Target, the bacterial HTH-type transcriptional repressor AseR: MGDTEKLARIFKALSVETRVRMIELLKRRPFCVNALARALEITPAAVSQHLRVLRGADIVKADKQGYYVHYQVKEETLADWNRTAKSLLEMNE

Starting nanobody, numbered sequentially along its chain: QLQLVESGGGLVQAGGSMRLSCAASRNIIDYIMGWHRQAPGKQRELVAKILGSVAVYADSVKGRFTISRDNTKNTVYLQMNSLKVEDTAVYYCAANDVSTDDIYWGQGTQVTVSS

This is the structural model for those sequences.
């Protein structure tokens, strides 16, 4: 995948403020759907739809621990997104 | 058992500012901390809540009120600016445990905005 196509996918995943807020929360620690819903004042169904988009972009992962499913950011993906965005946004070398 | 004690309420003129504080008896890092208010004859309504650095506000207070927290003091604040008569209410601190969904409430502090 080319850098410009990859960057467009990154910005599409982050184009909704709610998903940006979710990433800020998930960077700190794992959360379940209901905790995210309470923190963001949206429905659990809305949280699940946003998580589907973020999982499709490979930036979050689910971690099942018996009765509990928690979501967390994938650190390697986040670092890769940071590098890709910096490459576009910095002045030419 | 988490205990919450609100302070800082009182009488203020419209257009004025006031800061509410809520001291918690335990560490608050894993709680969604918040402020709710109840005017006479109305239901208690959310004013603001915060978890980590992510804050959510009721539409009626956006741009005028700011919620913040100091985890080292186990305290959450509500800075209220540009106060209006319709902000008159009893303000309650709330803590919602992220893991258990238990909700703890303070006793409330009266805020009265006079014209």
């Amino acid at each position: 995948m080319g850098d410009t196509e990859k960057l467009a996918r990154i910005f599409k995943a982050l184009s909704v403020e709610t998903r940006v807020r979710m990433i800020e929360l998930l960077k700190r620690r794992p959360f379940c759907v209901n905790a995210l819903a309470r923190a963001l004042e949206i429905t659990p169904a809305a949280v699940s739809q946003h998580l589907r988009v973020l999982r499709g972009a490979d930036i979050v992962k689910a971690d099942k621990q018996g009765y509990y499913v928690h979501y967390q950011v994938k650190e390697e993906t986040l670092a890769d997104w940071n590098r890709t965005a910096k490459s576009l946004l910095e002045m030419n070398e | 058992q988490l205990q919450l004690v609100e302070s800082g309420g009182g009488l203020v003129q419209a257009g004025g500012s006031m800061r509410l504080s809520c001291a918690a008896s335990r560490n608050i890092i894993d709680y969604i901390m918040g402020w709710h208010r109840q005017a006479p004859g109305k239901q208690r309504e959310l004013v603001a809540k915060i978890l980590g650095s992510v804050a959510v506000y009721a539409d009626s207070v956006k741009g005028r009120f700011t919620i913040s927290r100091d985890n080292t003091k186990n305290t959450v604040y509500l800075q209220m600016n540009s106060l209006k008569v319709e902000d008159t209410a009893v303000y309650y601190c709330a803590a919602n445990d992220v893991s258990t969904d238990d909700i703890y409430w303070g006793q409330g502090t009266q805020v009265t905005v006079s014209s």

All structures and binding outcomes here are computed, and none is measured.

Round 1 makes the binder swaps Asn96Asp and Asp101Gly in CDR3. The predicted outcome is a gain of affinity. Asn96 hydrogen-bonds to Arg38 on a target helix, whereas Asp96 rests against it and forms a salt bridge. Gly101 gives up the bridge that Asp101 made to the same arginine. The negative charge may be better placed at 96, though neither swap is tested alone. Both enter the running best.

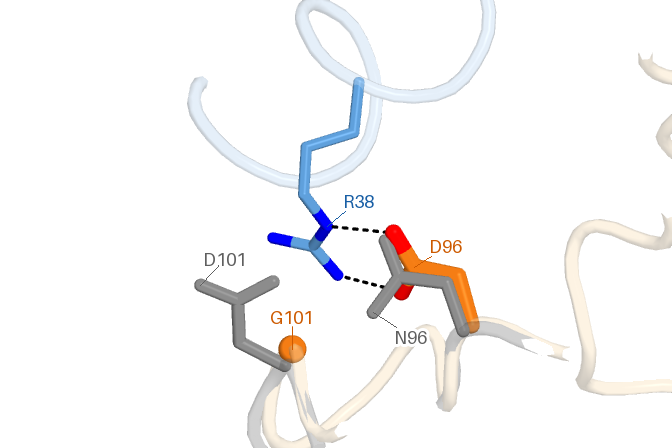
Asn96Asp and Asp101Gly beside target Arg38, with old side chains gray, new ones orange and target residues blue. Throughout, dashed lines are the polar contacts of just the one model drawn; a bond that most other predictions lack is treated as absent in the text.

With Ile29Gln in CDR1 and Leu51Ala in CDR2, the round 2 binder is predicted to hold the target far less firmly. Ile29 has no stable contact, but Leu51 lies against target Leu25, Phe31 and Ala39. Alanine may be too short to cover this hydrophobic patch, although the variant cannot be placed reliably enough to tell.

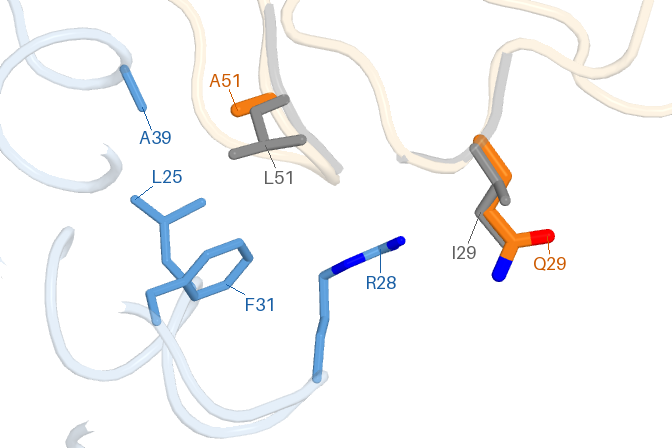
Leu51Ala and Ile29Gln, overlaid on the earlier pose, with target Leu25, Arg28, Phe31 and Ala39.

On the round 3 prediction, Leu51Val and Val98Asp would make binding much weaker. Val98, in CDR3, shares target Phe31 with Leu51, so the swaps shorten one nonpolar partner of that ring and give the other a charge. No dependable pose emerges, and both are dropped.

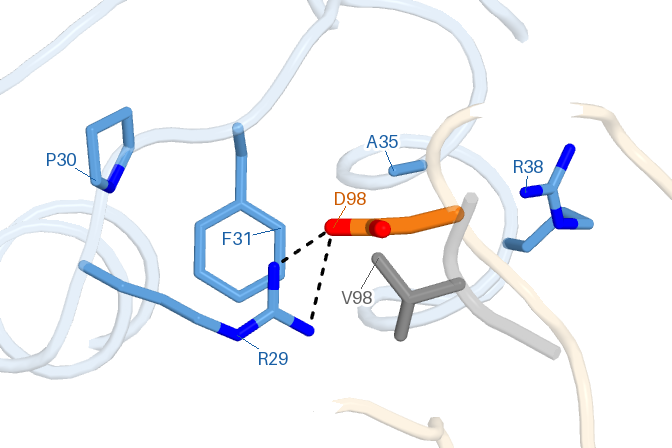
Val98Asp with target Arg29, Phe31, Ala35 and Arg38.

With Ile32Phe, Val98Asp and Gly101Glu in round 4, modelled binding weakens sharply. In CDR1, Ile32 meets target Arg38 and Ala39, while the larger Phe32 meets target Leu25 and Ala39. Asp98 gains a salt bridge to target Arg38, which Glu101 only grazes. Both Asp98 and the binder's Leu51 lose touch with target Phe31, suggesting that the nonpolar core of the interface is disturbed.

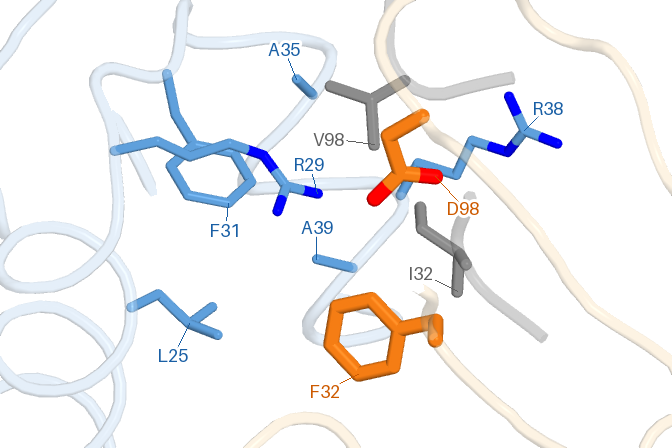
Val98Asp and Ile32Phe with target Leu25, Phe31, Arg38 and Ala39.

Round 5 tests Val98Asp alone. The predicted outcome is a large loss of affinity. Aspartate keeps valine's backbone hydrogen bond to target Arg38, pairs with target Arg29 and touches target Ala35, but no longer covers target Phe31. A new salt bridge apparently cannot repay the lost nonpolar contact. This swap could by itself account for the previous two results.

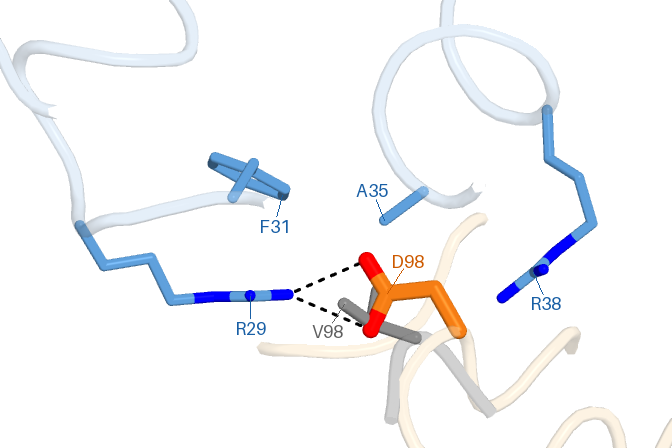
Val98Asp with target Arg29, Phe31, Ala35 and Arg38.

With Val56Leu in CDR2, the round 6 binder is expected to hold the target about as firmly. Either hydrophobic side chain rests on target Leu40. The binder's Lys49 and Leu51 lose contact with target Ala39 at no evident cost. The running best keeps valine.

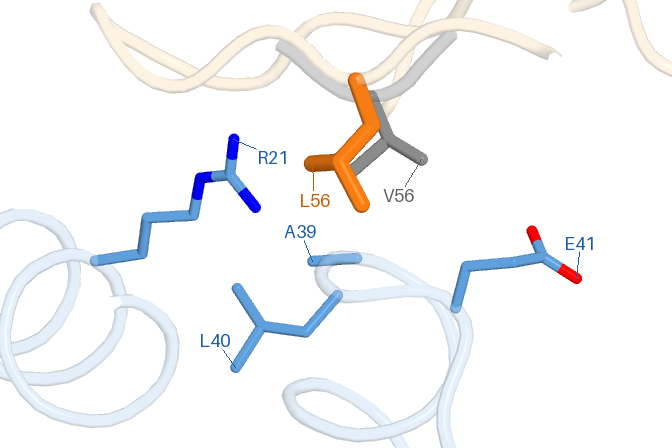
Val56Leu with target Arg21, Ala39, Leu40 and Glu41.

On the round 7 prediction, the CDR1 swaps Ile29Thr, Asp30Asn and Ile32Val would make binding far weaker. Asparagine lacks the charge that pairs Asp30 with target Arg29, and valine offers less surface than Ile32 to target Arg38 and Ala39. Either could matter, but the variant's placement is too uncertain to show new contacts.

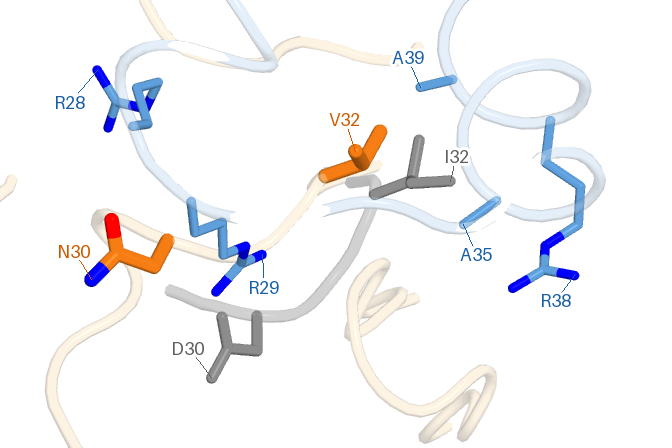
Ile32Val and Asp30Asn with target Arg28, Arg29, Arg38 and Ala39.

With Asp30Gly and Ile32Asn in round 8, computed binding weakens greatly. Glycine cannot form the salt bridge to target Arg29, and asparagine puts a polar amide where isoleucine met target Arg38 and Ala39. Again there is no trustworthy pose, and the two effects cannot be separated.

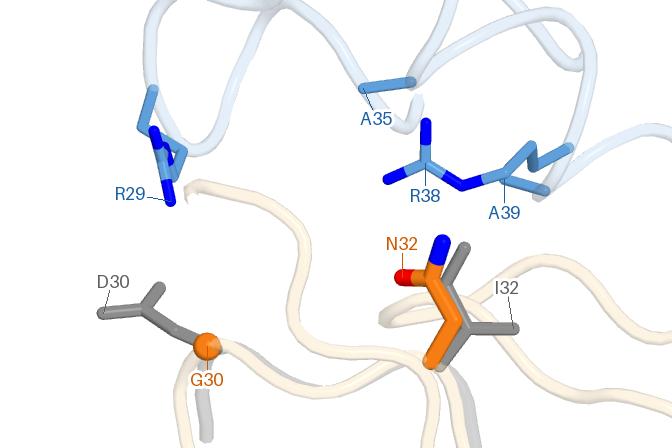
Ile32Asn and Asp30Gly, overlaid on the earlier pose, with target Arg29, Ala35, Arg38 and Ala39.

Round 9 combines Ile29Val, Ala55Val and Asp97Lys, one in each CDR. The predicted outcome is a gain of affinity. Position 29 still has no lasting contact. Ala55 only brushes target Arg21, whereas Val55 makes a backbone hydrogen bond to it. Lys97 keeps aspartate's backbone bond to target Arg38, and the neighbouring Val98 now reaches target Arg29. These small changes do not single out a responsible swap. All three join the running best.

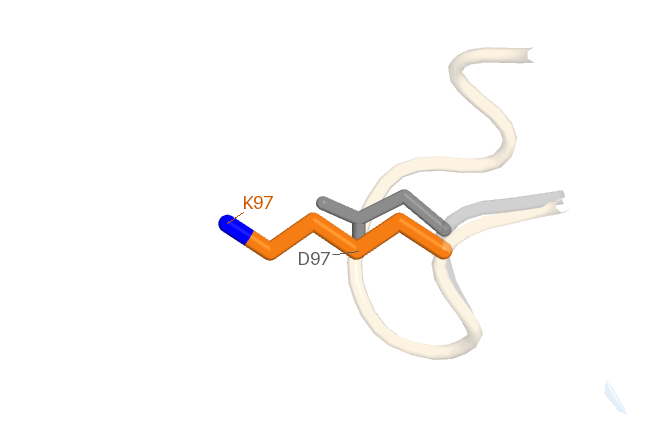
Asp97Lys, with no target residue near enough to be drawn.

With Val54Asn in CDR2, the round 10 binder is predicted to hold the target much less firmly. Val54 sits against the target's helical Arg21 and Leu25. Asparagine is similar in size but polar and costly to bury, so the site probably needs a nonpolar group. The variant yields no reliable pose to confirm this.

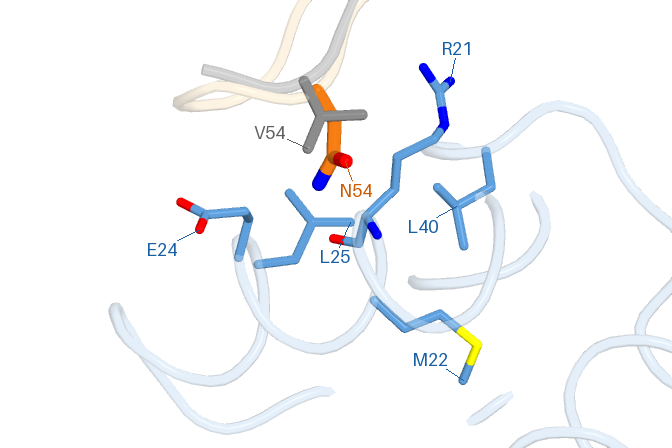
Val54Asn, overlaid on the earlier pose, with target Arg21, Glu24, Leu25 and Leu40.

On the round 11 prediction, Gly101Trp would make binding far weaker. Glycine scarcely reaches target Arg38, while tryptophan lies against it. However, the binder's Asp96 loses its packing on that arginine and Lys97 loses its backbone bond to it. The bulky ring seems to displace more useful CDR3 contacts.

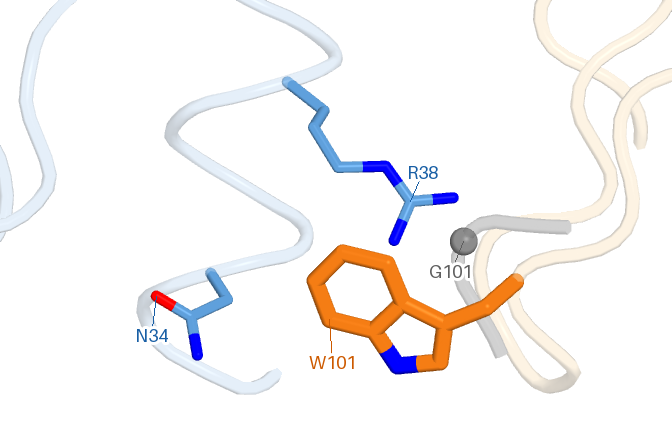
Gly101Trp with target Asn34 and Arg38.

With Gly52Asp in round 12, predicted binding improves. This CDR2 glycine only skims target Arg28. Aspartate settles against target Leu25 and Arg28 and forms a salt bridge with target Arg29. That arginine also gains a backbone hydrogen bond with the binder's Val29, while losing contact with the binder's Val98. An acid plausibly suits this spot because it fills space beside two positive side chains. The swap is carried forward.

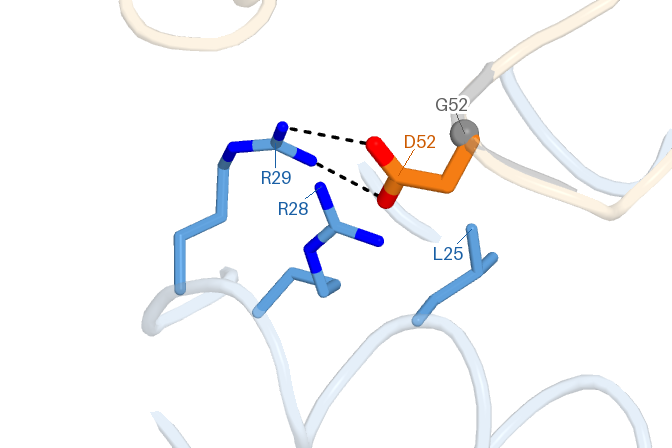
Gly52Asp with target Leu25, Arg28 and Arg29.

Round 13 makes Leu51Tyr, Val54Asp and Asp96Tyr. The predicted outcome is a large loss of affinity. Two nonpolar partners of target Leu25 become bulkier or charged, and position 96 loses the charge that pairs with target Arg38. Any of these could be responsible, and the variant has no credible pose to distinguish them.

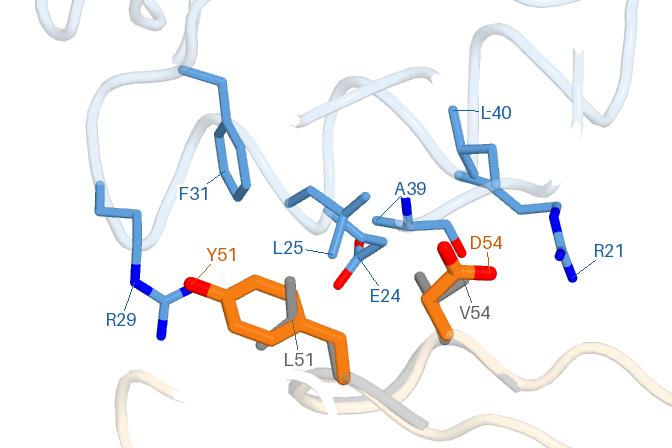
Leu51Tyr and Val54Asp, overlaid on the earlier pose, with target Arg21, Leu25, Phe31 and Ala39.

With Val55Glu, Val56Trp and Val98Ile, the round 14 binder is modelled as holding the target about as firmly. Glu55 keeps the backbone bond to target Arg21, which needs no particular side chain. Trp56 stays on target Glu41 but leaves target Leu40. Ile98 retains valine's contacts and adds target Arg29. The running best is unchanged.

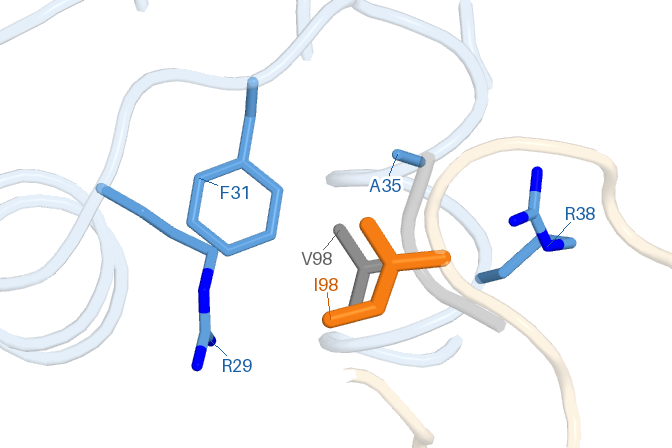
Val98Ile with target Arg29, Phe31, Ala35 and Arg38.

On the round 15 prediction, Lys49Thr and Val98Ser would make binding much weaker. Lys49, in CDR2, forms a salt bridge with target Glu41 and a hydrogen bond to the backbone of target Arg38. The short, neutral threonine does neither. The binder shifts, and its framework Leu46 also leaves target Glu41. Ser98 still touches target Phe31, but trades the bond to target Arg38 for bonds to the target backbone at Pro30 and Cys32. Losing the lysine is a plausible cause, though it is not isolated.

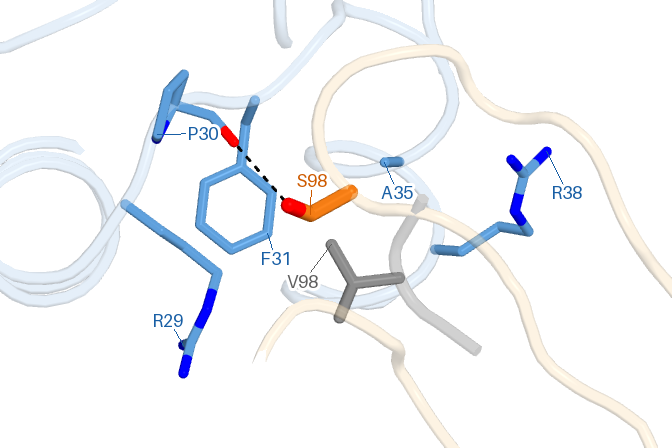
Val98Ser with target Arg29, Pro30, Phe31 and Arg38.

With Val98Ile alone in round 16, computed binding holds roughly steady. Isoleucine preserves the contact with target Phe31 and the backbone bond to target Arg38. It also reaches target Arg29, while the binder's Asp52 slips off target Leu25. Either branched hydrophobic residue appears to serve, and valine stays.

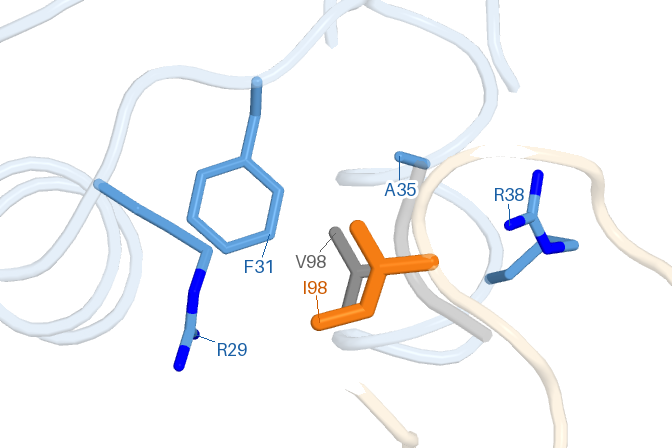
Val98Ile with target Arg29, Phe31, Ala35 and Arg38.

The best design overall comes from round 12 and is predicted to bind far more strongly than the start. It carries Ile29Val, Gly52Asp, Ala55Val, Asn96Asp, Asp97Lys and Asp101Gly, and its interface is modelled with confidence.

Its sequence: QLQLVESGGGLVQAGGSMRLSCAASRNIVDYIMGWHRQAPGKQRELVAKILDSVVVYADSVKGRFTISRDNTKNTVYLQMNSLKVEDTAVYYCAADKVSTGDIYWGQGTQVTVSS

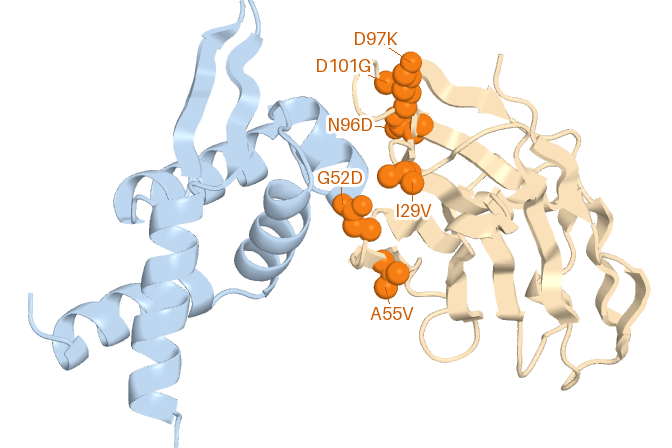
The whole final complex, with the target pale blue, the binder pale orange and side chains that differ from the start as orange spheres.

Against AseR, the predictions favor a binder that covers target Leu25 and Phe31 with aliphatic side chains: leucine at 51, valine at 54, and valine or isoleucine at 98. Around them they favor matched charges, with Asp52 facing target Arg29 and Asp96 facing target Arg38. The binder's Asp30 and Lys49 add salt bridges to target Arg29 and Glu41, and its Ile32 covers target Arg38 and Ala39. The evidence for binder positions 30, 32, 49, 51 and 96 comes only from combined swaps. Positions 55 and 56 appear more tolerant.

The predictions argue against a polar residue at 54, a bulky ring at 101 and an acid at 98. Although this target face is rich in arginine, added negative charge is favored only where it leaves the hydrophobic contacts in place.